Q: The target is a family 18 glycosyl hydrolase from unclassified Candidatus Frackibacter, possibly a single domain.

Target sequence: MGYDYHWCGGSPGPIAPIYWLEDVIKYSLLEIPKEKLILGLPTYGYDWELESNNFAQALSYSEIMKLLSKYDVDYYWDEEAATSYFKYQSVEEEHIVWFENLKSIKKKLDLIRKYELGGVVFWRLGLEDERIWTEIEKGL

Starting binder: RHRRAVFFKSANGKLVAVVLEDGVDPDEVIAEAKRHGMTFLIELDNLPSDFVDDVLDAIERANQ

Predicted complex (target, then binder):
């Protein structure tokens, strides 16, 4: 199951870094047979204001794609966390967004094969990219 | 708040569940998943919004 490692009221960072997911899996396998373990993967992101104490705003994948287009910026990949992020400058201040995308989901789906887990739950899927179903087909 | 989820079985027998965003038509998701070799199992309309969080909280507390 995916979890908010960096939640909206905490410091900016990857929501479900792959190293944390792997630790959760290993711990869960001590109690749960692998075939019954279902991995939860988030498909959303958080937008943090870097200079204020405001809570991060949860963003759907489609909202994140709109931000990338609006500010004409590219996102970056954190190899260690297997999670994507970008920064943008609003009128008021600089923001950082950490989010899940096709690349991050593909990498995290590999954990299902690695540990022979029973399946996956996506939280929450909109009508974003149909290529996610291609990756599900390939990896499961 | 009530979440809708659709459940599938992959060709290799893995469970694939999708919790849907508001306004998403489940029939469109089901049709797309079937085009990719998934077998539809069930749609649930009344999934508790914190189901995933509850399981992870239990695992995290056991890690403490």

A: All structures and outcomes here are computed predictions, not measurements.

Q: What does p.Val18Ala + p.Ile59Arg + p.Ala62Leu do? Binder strand residue Val18 touches target Leu125 and Trp133, while helical Ile59 and Ala62 meet target Val24 and Tyr27.

A: It is computed to be neutral, so the starting design remains the current lead. Ala18 keeps only target Leu125; Arg59 and Leu62 find target Asp4 and Trp20. Gains may offset losses.

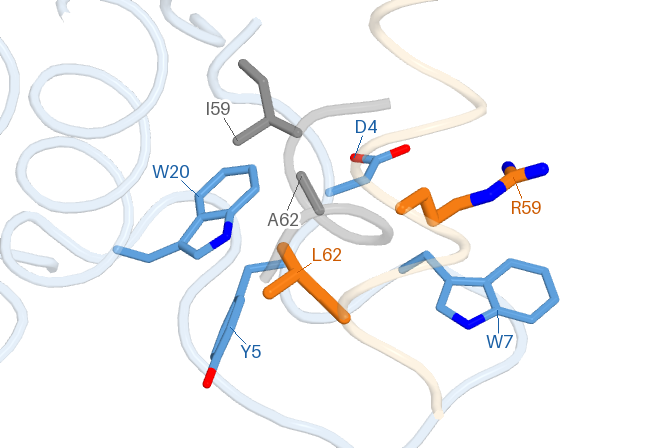
Edits p.Ile59Arg + p.Ala62Leu near target Asp4 and Trp20, old binder overlaid on the new pose, with old side chains gray, new orange and target residues blue. Only one of the repeated predictions is pictured each time, with dashes for its possible hydrogen bonds; the text goes by what most predictions agree on, which may be fewer bonds.

Q: And p.Leu20Gln + p.Glu28Asp + p.Glu60Gln? Loop residue Leu20 grazes target Arg124 and Leu125, Glu28 grazes target Leu127, and Glu60 has no stable partner.

A: This mutant is computed to be unfavorable and is dropped. It cannot be placed reliably on the target, so contacts offer no explanation.

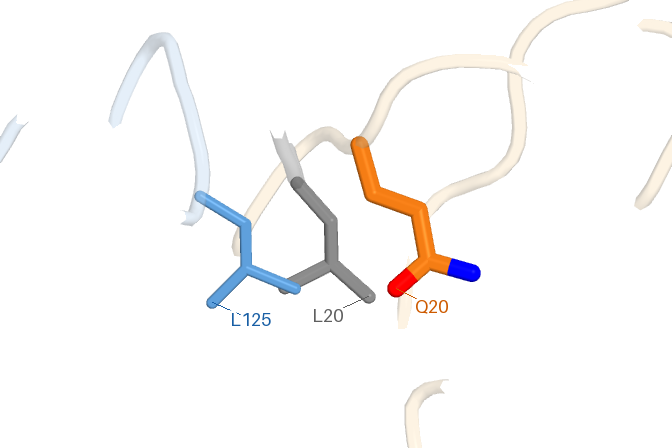
Edit p.Leu20Gln beside target Leu125.

Q: What about p.Phe51Asn, where the binder's loop phenylalanine rests on target Met1?

A: The edit is computed to be favorable, giving a new lead. Asn51 has no steady partner, but binder Leu56 and Ile59 now reach target Val121. Removing the ring may let their helix settle differently.

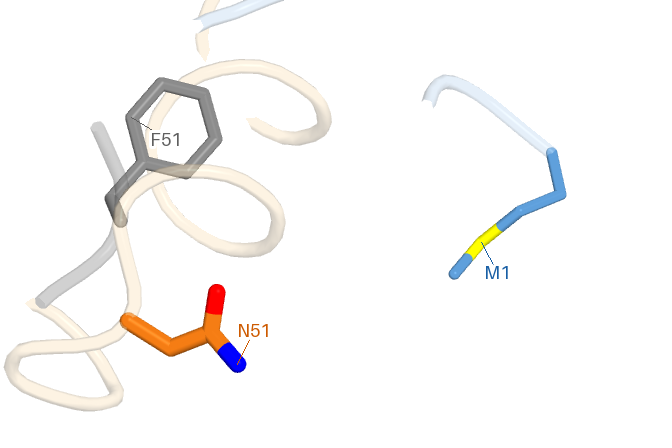
Edit p.Phe51Asn beside target Met1.

Q: How does p.Glu21Asp fare? Binder loop residue Glu21 touches target Leu125 and Gly126, with a backbone hydrogen bond to Leu125.

A: The computed effect is neutral, and Glu21 stays. Asp21 keeps that bond and forms a salt bridge with target Arg124, perhaps compensating for lost packing.

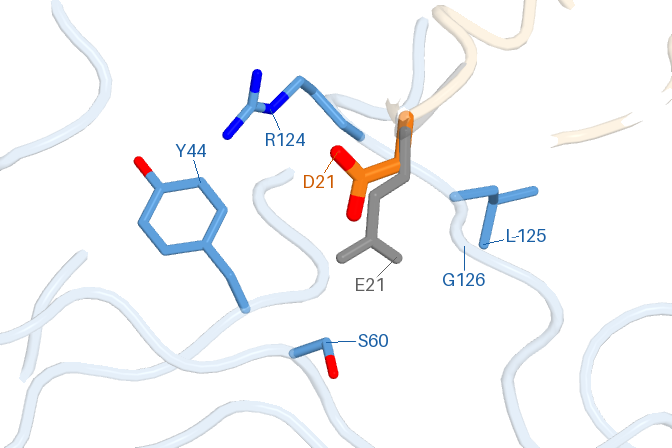
Edit p.Glu21Asp near target Arg124, Leu125 and Gly126.

Q: Take p.Val19Asn + p.Leu47Ile + p.Asp50Leu. Val19 bonds through its backbone to target Phe122 and Leu125 and touches Trp123 and Arg124; the two loop residues lack steady partners.

A: Computed to be favorable, this becomes the current lead. Asn19 preserves those contacts, Ile47 meets target Val121 and Trp123, and Leu50 meets target Tyr3, Ile38 and Val121. Binder Leu50 and Val52 gain backbone bonds to target Ile38 and Lys36, probably forming a second anchor.

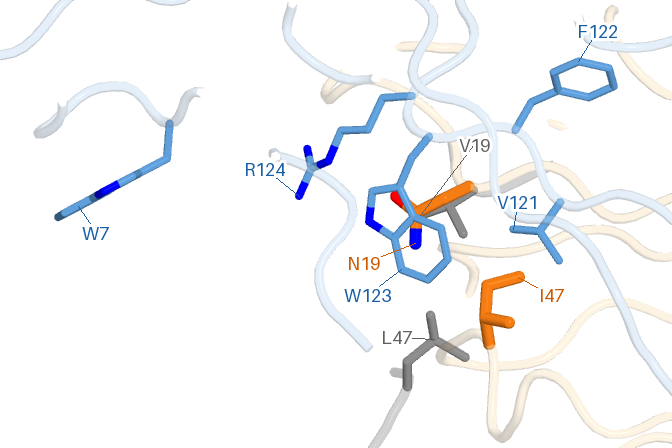
Edits p.Val19Asn + p.Leu47Ile near target Val121, Trp123 and Arg124.

Q: What of p.Phe8Tyr + p.Ala33Gln + p.Ile47Val? Strand residue Phe8 and helical Ala33 lie against target Trp133, and Ile47 against target Val121 and Trp123.

A: The combination is computed to be strongly unfavorable and is discarded. Gln33 still touches the tryptophan, but Tyr8 and Val47 lose their partners, suggesting weaker hydrophobic packing at both sites.

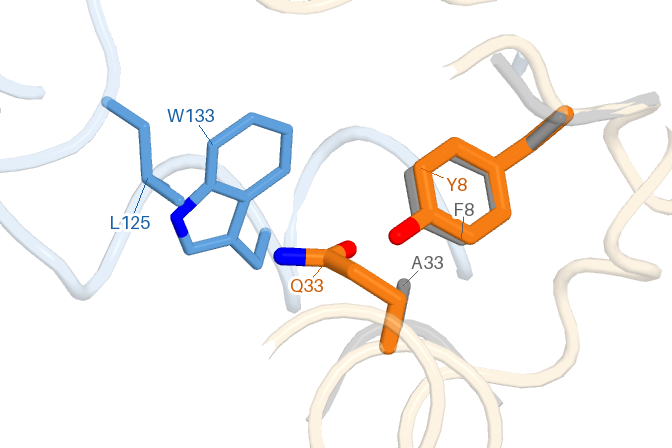
Edits p.Ala33Gln + p.Phe8Tyr near target Leu125 and Trp133.

Q: And p.Asn12Arg + p.Val16Ser + p.Glu32Arg? Loop residue Asn12 hydrogen-bonds to target Leu140, strand residue Val16 contacts target Val120, Trp133 and Ile136, and helical Glu32 touches Trp133.

A: The lead stands, as this is computed to be unfavorable. Arg12 bonds to target Lys138's backbone and Arg32 pairs with target Glu130, but small, polar Ser16 only skims its greasy surroundings, a plausible cost.

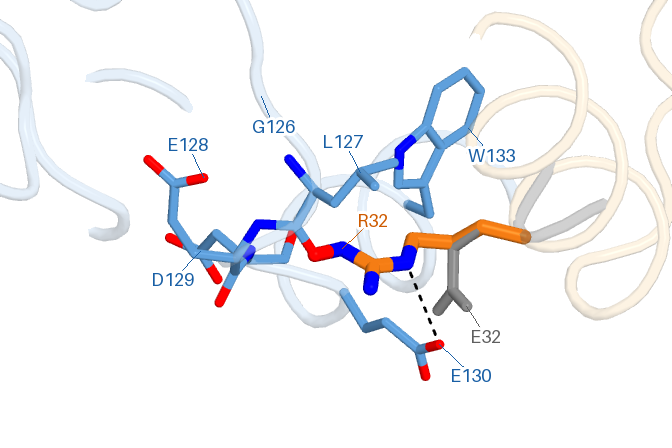
Edit p.Glu32Arg near target Leu127, Glu130 and Trp133.

Q: Consider p.Asn12Thr + p.Glu21Thr + p.Asp53Gln. Asn12 holds target Leu140, Glu21 lies along target Arg124 to Gly126 near like-charged Glu128, and helical Asp53 forms a salt bridge with target Lys36.

A: These edits are computed to be unfavorable and are not kept. Thr12 retains its contacts and Thr21 bonds to target Glu128. However, Gln53 releases the lysine and binder Ile47 loses its packing, possibly loosening the second anchor.

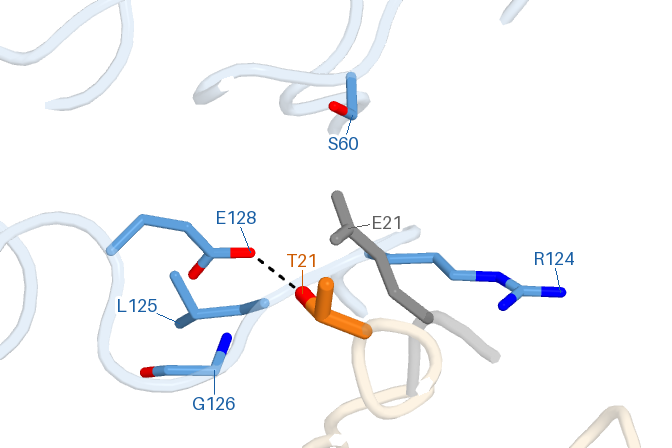
Edit p.Glu21Thr near target Leu125, Gly126 and Glu128.

Q: What happens with p.Arg4Phe + p.Ile47Leu + p.Val52Tyr? Arg4 has no steady partner, Ile47 touches target Val121 and Trp123, and helical Val52 nestles among target Lys36, Ile38 and Gly118.

A: It is computed to be highly unfavorable, leaving the lead unchanged. Phe4 and Leu47 make no lasting contact, Tyr52 makes little, and the backbone bonds to target Lys36 and Ile38 disappear. Tyrosine may be too bulky here.

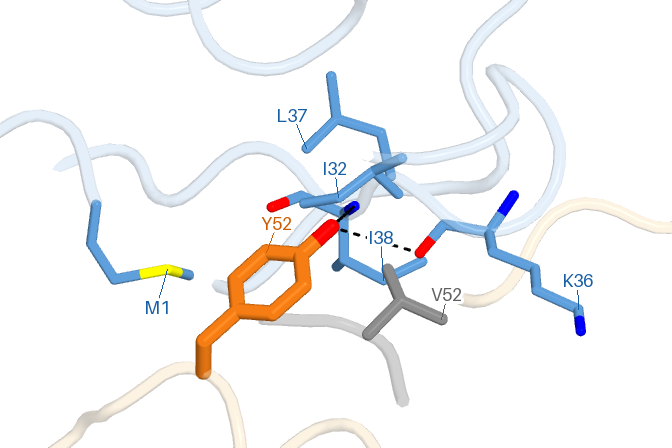
Edit p.Val52Tyr near target Lys36 and Ile38, with the old binder overlaid on the new pose.

Q: How about p.Pro26Val + p.Ile42Gly + p.Leu50Asn? Only Leu50 engages the target, at Tyr3, Ile38 and Val121.

A: This mutant takes the lead, being computed to be favorable. Val26 and Gly42 stay off the interface. Asn50 keeps the backbone bond to target Ile38 and touches Leu37, while binder Asn51 reaches target Ile32. That bond may matter more than a greasy side chain.

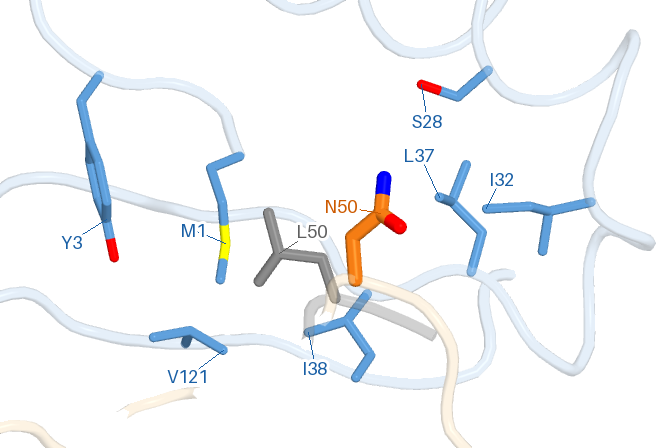
Edit p.Leu50Asn near target Ile32, Leu37 and Ile38.

Q: And p.Ser10Phe + p.Ala17Phe + p.His36Ser? Ser10 brushes target Leu140, strand residue Ala17 touches target Val121, and helical His36 spans target Trp133, Thr134 and Glu137.

A: The set is computed to be very unfavorable and is abandoned. Phe10 reaches target Ile136 and Phe17 reaches Ile38, but binder Val16 and Leu15 lose those same partners, suggesting crowding. Ser36 retains only target Glu137.

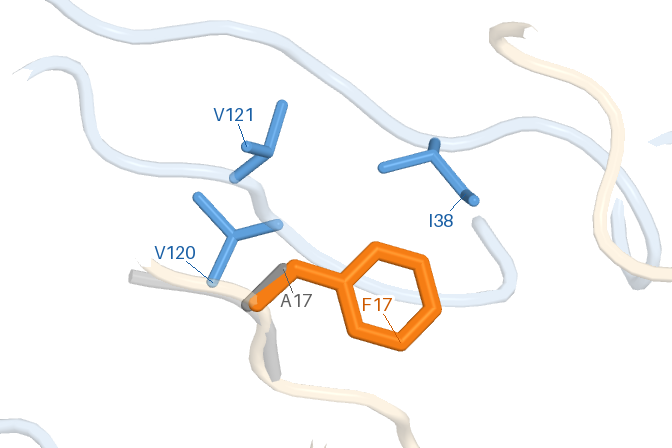
Edit p.Ala17Phe near target Ile38, Val120 and Val121.

Q: What does p.Arg3Trp + p.Ala17Val + p.Val24Tyr do? Arg3 lacks a stable partner, Ala17 touches target Val121, and loop residue Val24 touches target Leu127.

A: It is computed to make little difference, so the lead holds. Val17 keeps alanine's contacts, Trp3 meets target Arg124, and Tyr24 meets target Leu125 and Gly126. Binder Glu21 loses its backbone bond, perhaps cancelling the gains.

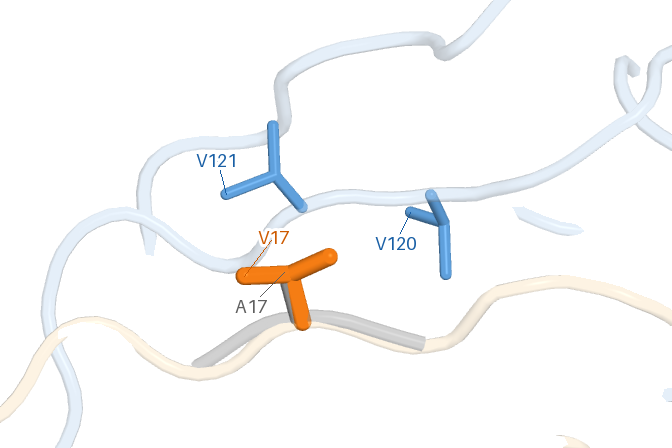
Edit p.Ala17Val beside target Val120 and Val121.

Q: Take p.Arg3Lys + p.Val18Gly + p.Asp53Asn. Arg3 is unengaged, Val18 touches target Leu125 and Trp133, and Asp53 pairs with target Lys36.

A: Together they are computed to be favorable and form the current lead. Lys3 stays unengaged, Gly18 makes only faint contact, and Asn53 hydrogen-bonds to the lysine. Binder Leu20 and Glu21 gain a backbone hydrogen bond and a salt bridge, respectively, with target Arg124, so the strand's end may seat better.

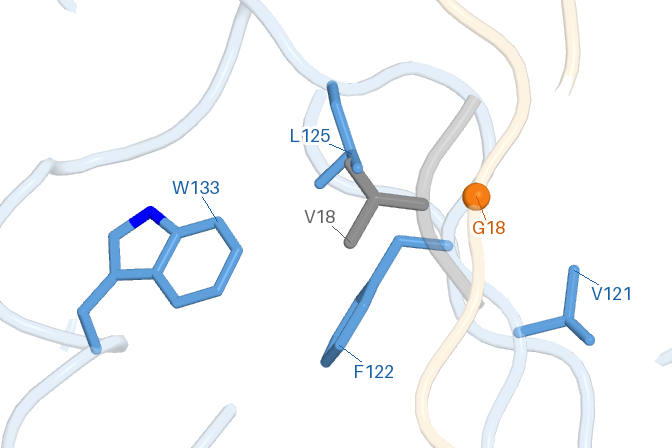
Edit p.Val18Gly near target Phe122, Leu125 and Trp133.

Q: What about p.Val16Trp + p.Leu20Asp + p.Glu32Val? Val16 sits against target Val120 and Ile136, Leu20's backbone bonds to target Arg124, and Glu32 touches target Trp133.

A: The result is computed to be markedly unfavorable, and none is kept. Val32 holds its contact and Trp16 adds target Phe122, but Asp20 disengages and binder Glu21 loses its backbone bond. The large ring may pry the strand away.

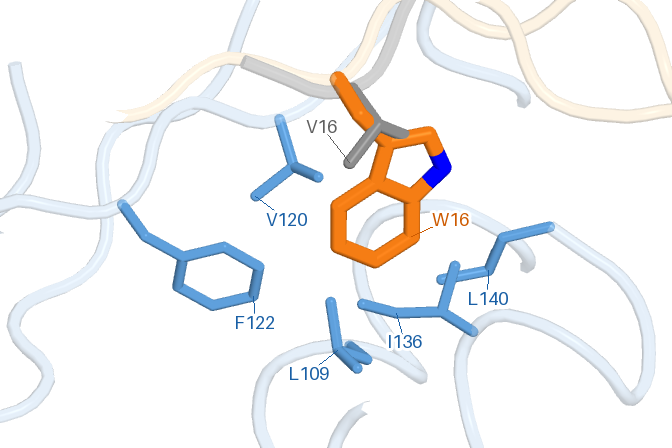
Edit p.Val16Trp near target Val120, Phe122 and Ile136.

Q: And p.Leu15Val + p.Ser49Glu + p.Val55Ala? Strand residue Leu15 leans on target Ile38, which Ser49 and Val55 only brush.

A: This is computed to be strongly unfavorable, so the lead is retained. Val15 keeps leucine's contacts, Glu49 grazes target Tyr3, and Ala55 detaches. Binder Asn50 loses its bond to target Ile38, possibly because smaller neighbors support it less.

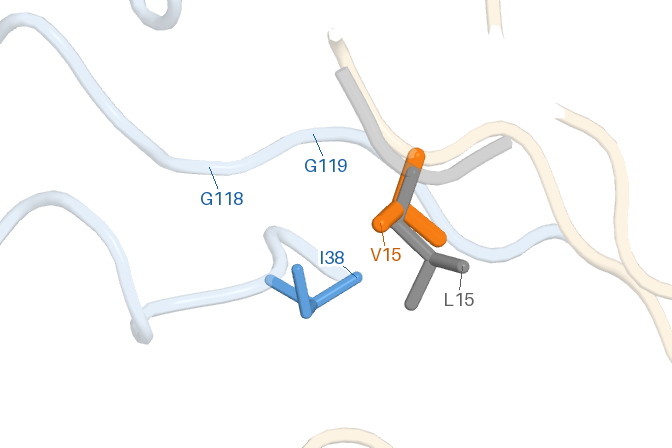
Edit p.Leu15Val near target Ile38 and Gly118.

Q: How does p.Leu15Ser + p.Glu21Lys + p.Ile47Met fare? Leu15 touches target Ile38, Glu21 pairs with target Arg124, and Ile47 touches target Val121.

A: Computed to be highly unfavorable, it is set aside. Met47 touches target Ile38 and Val121, but Ser15 keeps only its backbone bonds and Lys21 forfeits the salt bridge. Lost packing and a positive charge near the arginine could both contribute.

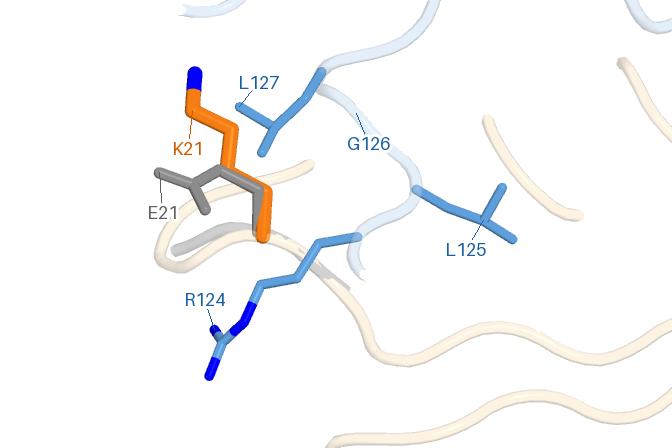
Edit p.Glu21Lys near target Arg124 and Leu127.

Q: Which design is best overall?

A: The lead produced by p.Arg3Lys + p.Val18Gly + p.Asp53Asn, computed to be far more favorable than the start, with a confidently modelled interface.

Its sequence: RHKRAVFFKSANGKLVAGNLEDGVDVDEVIAEAKRHGMTFLGELDNIPSNNVNDVLDAIERANQ

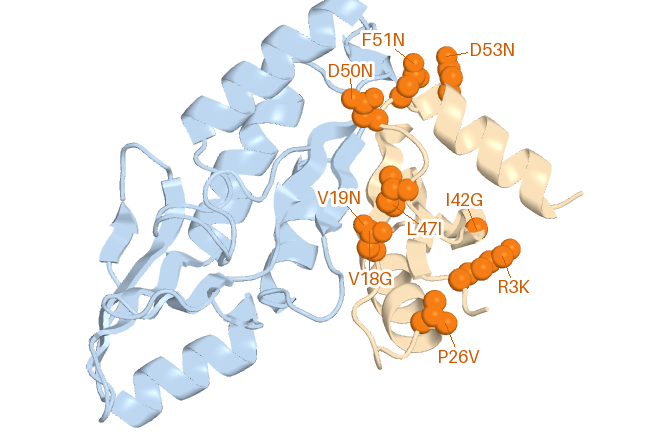
The final complex, target pale blue and binder pale orange, with side chains differing from the start as orange spheres.

Q: What does this target want from a binder?

A: Most edits come bundled, so individual preferences are inferences. The predictions favor backbone pairing of binder positions 15, 17 and 19 along target Gly118 to Leu125, with leucine at 15, valine at 16, small residues at 17 and 18, and an acid at 21 near target Arg124. Binder His36 and Met38 cover target Trp133.

They also favor a second anchor: backbone bonds from binder Asn50 and compact Val52 to target Ile38 and Lys36, Asn53 holding that lysine, and Ile47 against target Val121. They argue against aromatic bulk at binder positions 16, 17, 51 and 52, serine at 15 or 16, and a positive charge at 21.